# Swapping side chains in a minibinder for an Rmf/CrpP family protein

The target is an Rmf/CrpP family protein from the Rhizobium/Agrobacterium group.

Target sequence: MVDEDELFSRCFEEGRRAARIGRAVASNPYLDVTGAELPAWVEGFASVETSILPPSERAGIFNAGHDAGERGEPAASCPHLNDDDPERMEIWLLGYAPNVEPVVSGL

Starting binder: SDVEYLLDAMREVVIAQAKRRGKSVEEIVRAFERGRRKIRKRLSRSRSPQARIRAERDALRLFEEILKIIRQ

Folding the sequences together gives this model.
């Protein structure tokens, strides 16, 4: 049942997602897990460090998308539609999706 | 699913973008829906957490591809 490539890919993408939306390293769910999950998550998280947006700005964008989704506002109300770089739109849209938790400071 | 909700939202955004840039909404939606169909097919093969996070990644890639077409 264990596929090491699938495990690595999943944990990597989870870490990348966490960094993209501005979560802290402390949000890593694998800190107490012995195995490949931890280094895979950390590699994914680190893959975002070349973005010029600070984590606090990313969290703010994610949380604004979450609030808009909670209120049922149209997705076309996204305030980042005119950006050349899609990064802010993508972060906002990730927050807009249902069943996501907002980002809190330090987590 | 969360991925389908994300794709619905992305669809609204690419329509708005196509309108703003004077592009054919019909052609843009057709291209988006082609990519969305591939993502849905992969999700139907597996309901694992791996399939879900991979589908989210693919949705983001599709979104970027469509935006490039709109913006040329």

All structures and binding effects here are model predictions, and experiments could tell a different story.

## E to V at position 12, R to E at position 71

With these two swaps, predicted affinity decreases sharply. In the starting binder, E12 and R71 hydrogen-bond to the backbone of target A75 and D84, respectively. Valine's side chain cannot hydrogen-bond, and glutamate brings negative charge toward an acidic loop. Either could hurt, but the model cannot place the mutant reliably.

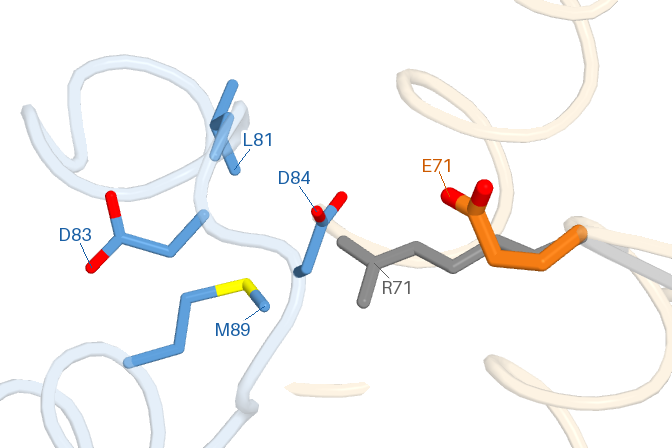
R to E at position 71, overlaid on the earlier pose, with the old side chain gray, the new one orange, and target L81, D83, D84 and M89 blue. Only one of the repeated predictions is pictured each time, with dashes for its possible hydrogen bonds; only those that persist from model to model count as bonds in the text.

## R to M at position 61, R to T at position 71

The modelled interface improves. Binder R61 sat close to target R16, so neutral methionine plausibly relieves a repulsion between positive charges. Neither new residue makes a lasting contact, and the hydrogen bond to target D84 proves dispensable. Elsewhere, binder L6 gains target A97 while binder Y5 loses target P98. The swaps' effects cannot be separated, and both carry forward in the best design so far.

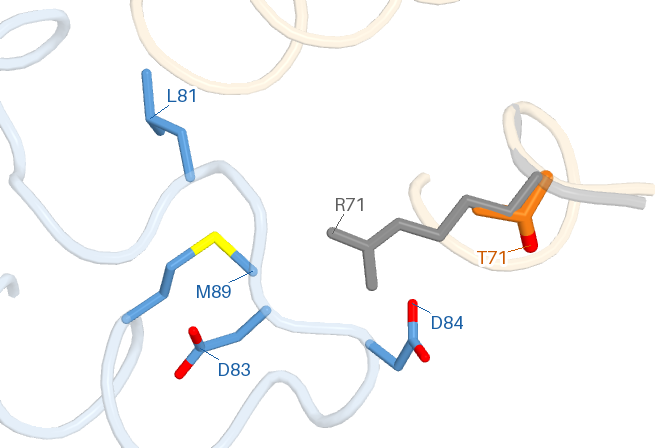
R to T at position 71, near target L81, D83, D84 and M89.

## Q to L at position 17, R to E at position 20

This mutant is far less likely to bind, by the model. Binder Q17 hydrogen-bonds to the backbone of target L81, and binder R20 to target N82. Neither new side chain is a hydrogen-bond donor, which may release this target loop.

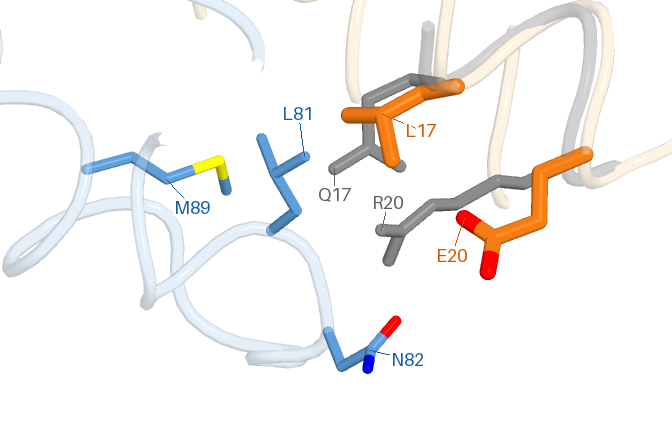
Q to L at position 17 and R to E at position 20, overlaid near target L81, N82 and M89.

## I to N at position 53, F to K at position 63

The modelled interface deteriorates badly. Binder I53 rests against target R10, E13 and R17, while binder F63 lies against target M89, E90 and L93. Both swaps replace a hydrophobic side chain with a polar one, probably giving up useful packing. Even charged target residues offer carbon stems to pack against.

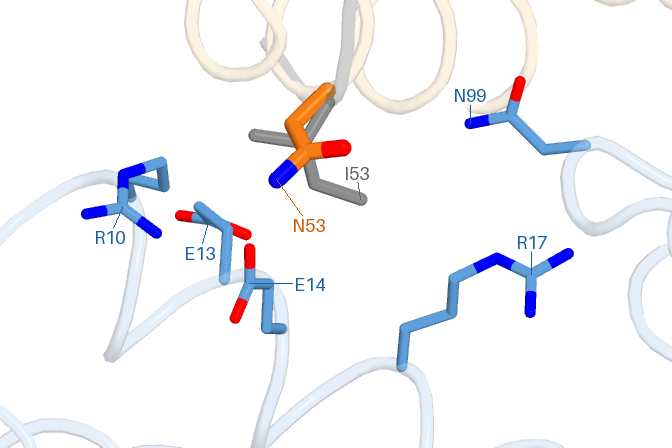
I to N at position 53, overlaid near target R10, E13 and R17.

## L to Q at position 6, R to A at position 52

Predicted affinity drops steeply. Binder L6 nestles against target L93 and A97, a nonpolar patch ill suited to glutamine's amide. Binder R52 only grazes target N99, so losing the leucine seems the likelier cause, though it is not tested alone.

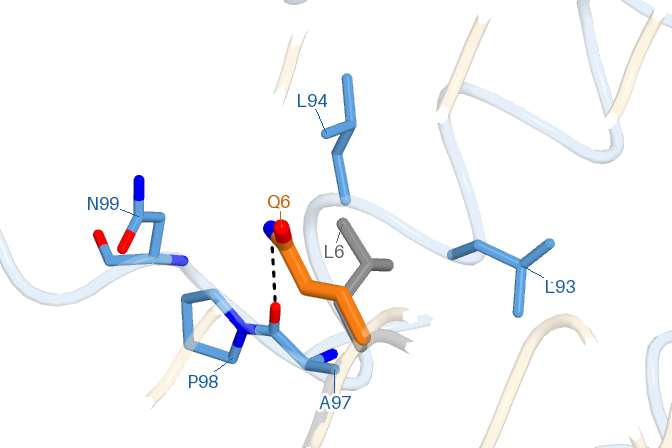
L to Q at position 6, beside target L93, L94 and A97.

## E to L at position 12, R to T at position 57

By the model, binding becomes much less likely. Leucine cannot keep binder E12's hydrogen bond to target A75, and threonine cannot reproduce binder R57's salt bridge with target E13. Being short, threonine may also lose the packing against that glutamate.

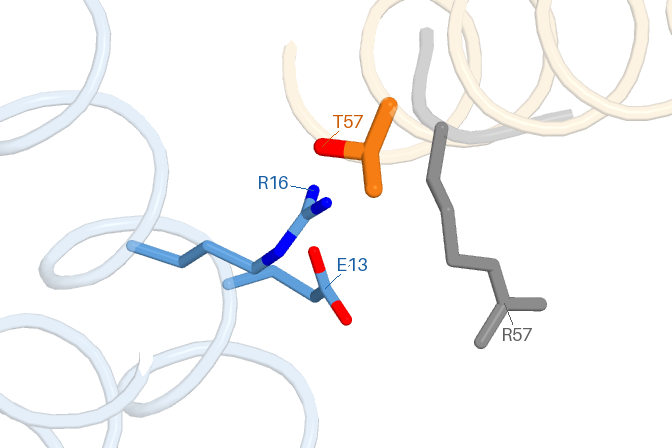
R to T at position 57, with target E13 and R16.

## E to W at positions 12 and 56

The two tryptophans bring a large decrease in predicted affinity. Binder E56 forms a salt bridge with target R17 and touches target L94 and N99, while binder E12 holds the backbone of target A75. Bulky neutral rings cannot mimic these carboxylates and may crowd both sites.

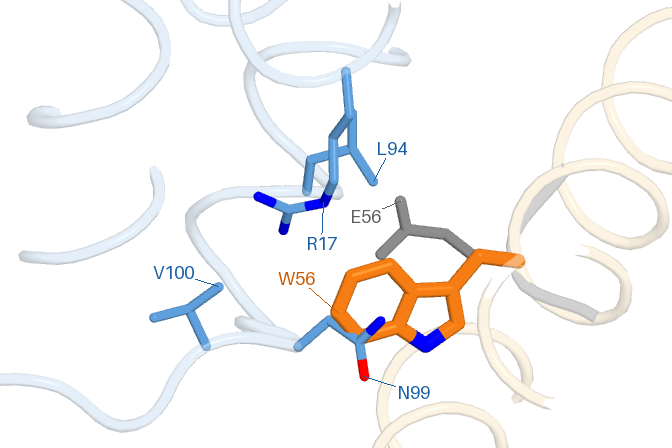
E to W at position 56, overlaid near target R17, L94 and N99.

## D to P at position 2, E to R at position 56

Here the modelled interface deteriorates severely. Arginine puts a positive charge where binder E56 paired with target R17, potentially turning attraction into repulsion. Proline may also disturb the contact binder D2 made with target N99, but there is no dependable bound structure to check.

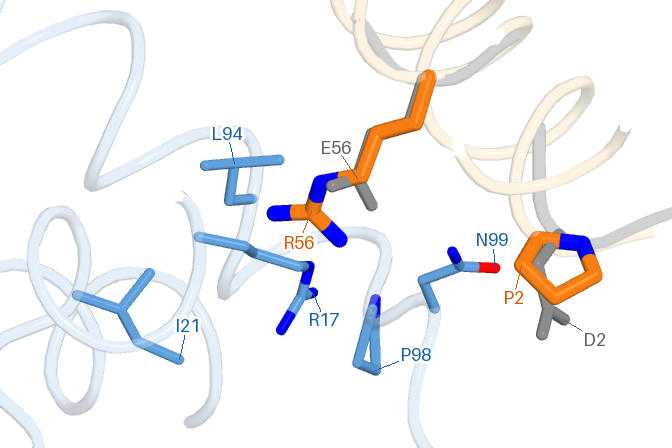
D to P at position 2 and E to R at position 56, overlaid near target R17, L94 and N99.

## Y to F at position 5, A to L at position 9

The model finds this mutant much less likely to bind. Binder Y5 lies against target Y96 and A97, and binder A9 also meets target Y96. Leucine may be too big for the space alanine fills, although the loss of the binder tyrosine's hydroxyl could matter too.

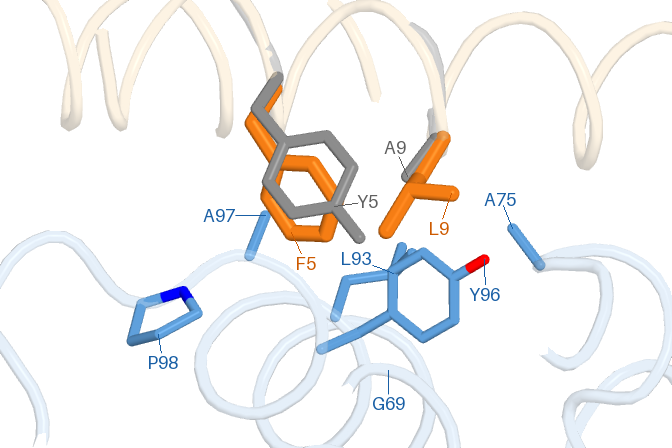
Y to F at position 5 and A to L at position 9, overlaid near target Y96, A97 and P98.

## I to W at position 53, E to Y at position 64

Predicted affinity decreases greatly. Binder E64 sits against target E90, so removing its negative charge might seem helpful. Any such relief is apparently outweighed: tryptophan may not fit where binder I53 meets target R10, E13 and R17, or tyrosine may sit poorly beside target E90.

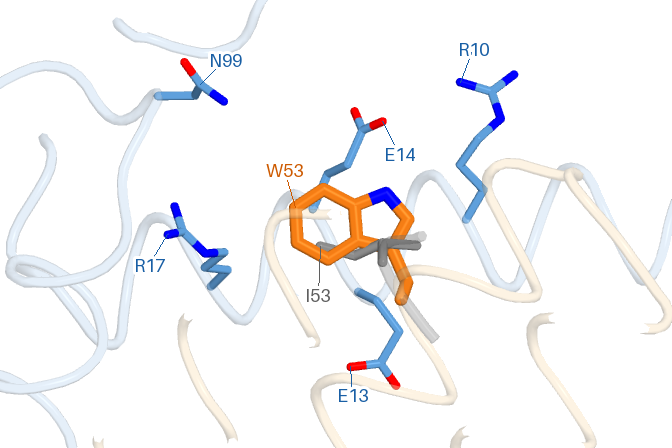
I to W at position 53, among target R10, E13, E14 and R17.

## Q to K at position 50, R to W at position 57

This mutant is less likely to bind, by the model. Binder K50 touches target E6 and R10, just as glutamine did. Binder W57 leaves target E13 for target R16 and R20, and binder R54 takes over the salt bridge. On the first helix, binder D2 gains a hydrogen bond to target N99, binder Y5 regains target P98, and binder L6 loses target A97. These mixed changes do not clearly explain the decline.

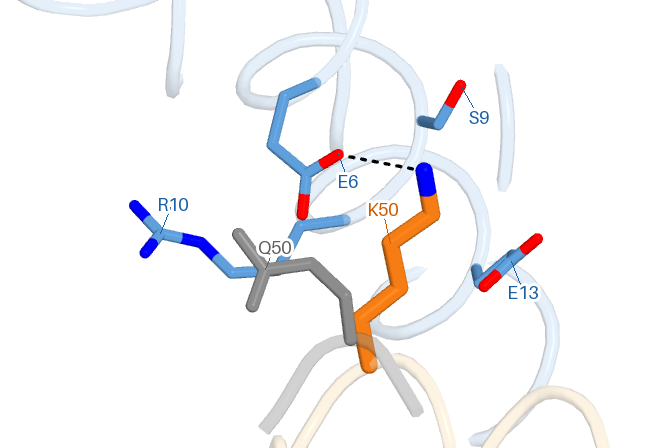
Q to K at position 50, facing target E6, S9, R10 and E13.

## D to E at position 2, E to S at position 56

The modelled interface gets far worse. The first swap keeps the charge beside target N99 but lengthens the side chain. Serine is unlikely to crowd anything, so the lost salt bridge to target R17 and reduced packing against target L94 are plausible causes.

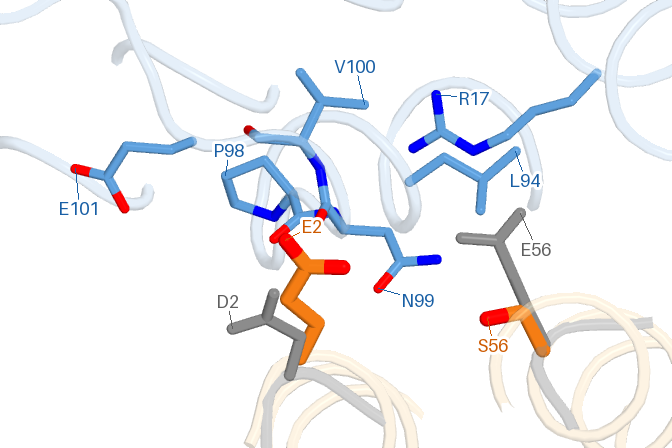
D to E at position 2 and E to S at position 56, overlaid near target R17, L94 and N99.

## A to I at position 9, E to F at position 56

Predicted affinity again falls a long way. Isoleucine adds branched bulk where binder A9 meets target Y96, and phenylalanine removes the charge that paired with target R17. Extra hydrophobic surface seems a poor substitute for the original fit.

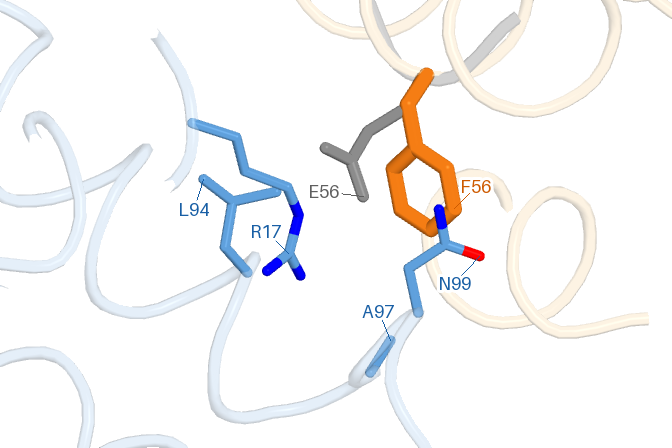
E to F at position 56, overlaid near target R17, L94 and A97.

## Q to T at position 17, E to T at position 56

With two threonines, modelled binding is far less likely. Threonine can hydrogen-bond, but may be too short to reach the backbone of target L81 as binder Q17 does. At binder position 56, it offers target R17 no opposite charge.

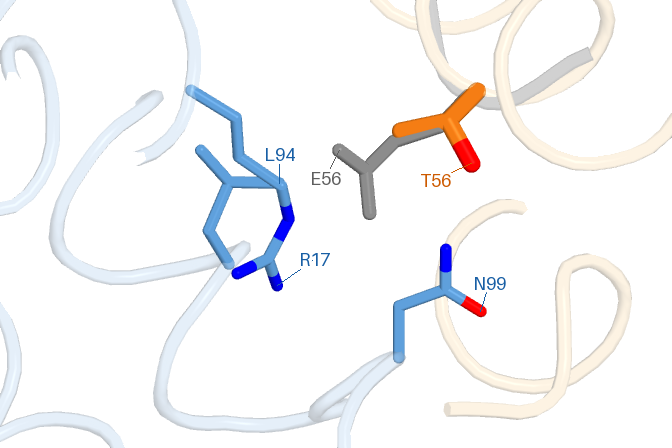
E to T at position 56, overlaid near target R17, L94 and N99.

## R to K at position 21, Q to W at position 50

Predicted affinity increases, and this mutant becomes the best design so far. Binder W50 keeps glutamine's contacts with target E6 and R10 and extends to target S9 and E13, suggesting that its broad ring covers this helix better. Binder position 21 has no steady contact before or after, so tryptophan is the likelier contributor, though the pair leaves that unproven.

Elsewhere, binder D2 gains a hydrogen bond to target N99, and binder Y5 and Q17 add packing against target P98 and L81, respectively. Binder L6 loses target A97, and binder R57 still touches target E13 but without the salt bridge.

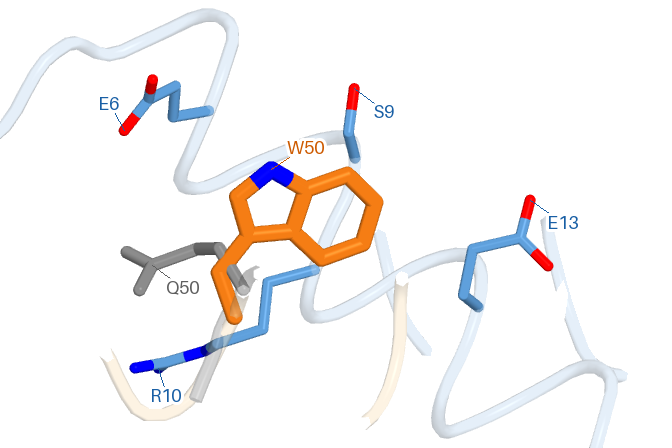
Q to W at position 50, facing target E6, S9, R10 and E13.

## E to L at position 56, E to N at position 64

Against the new best design, the modelled interface deteriorates sharply. Asparagine removes the like charge beside target E90. Leucine could in principle pack against target L94, but cannot keep binder E56's salt bridge with target R17, which may be the greater loss.

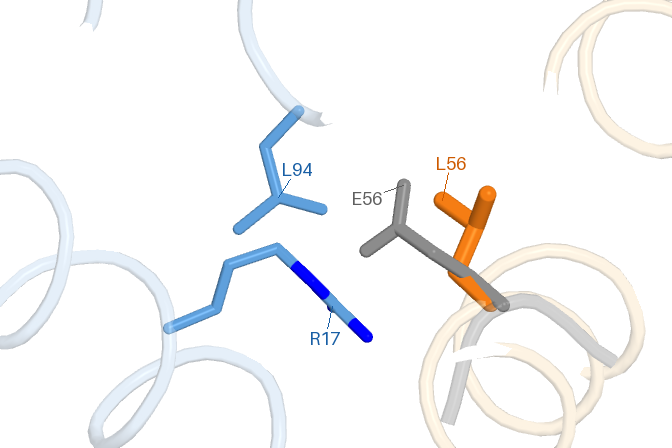
E to L at position 56, beside target R17 and L94.

## The final design and what this target wants

The best design overall combines R to K at position 21, Q to W at position 50, R to M at position 61 and R to T at position 71. Its predicted affinity is higher than the starting binder's, and its interface is modelled with confidence.

Final binder: SDVEYLLDAMREVVIAQAKRKGKSVEEIVRAFERGRRKIRKRLSRSRSPWARIRAERDALMLFEEILKIITQ

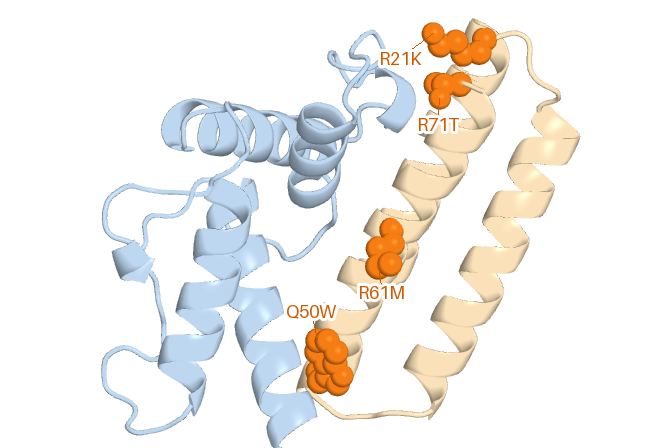
The final complex, with the target pale blue, the binder pale orange, and side chains that differ from the start as orange spheres.

On the binder's first helix, the predictions favor aromatic or nonpolar residues at Y5, L6, A9 and V13, covering target A75, L93 and Y96 to P98. Position 9 probably needs to stay small. Binder D2, E12, Q17 and R20 supply polar side chains that hydrogen-bond to the target's loops.

On the third helix, they favor a broad aromatic ring at position 50, hydrophobic packing from I53, L60 and F63, and R57 lying against target E13. A neutral residue at binder position 61 appears preferable to a positive one beside target R16.

The most consistent predicted preference is for glutamate at binder position 56, opposite target R17. Every mutant that replaces it fares far worse, though each carries a second swap. The predictions argue against giving up that charge, trading the loop hydrogen bonds at binder positions 12 and 17 for hydrophobic bulk, or making the nonpolar contacts polar.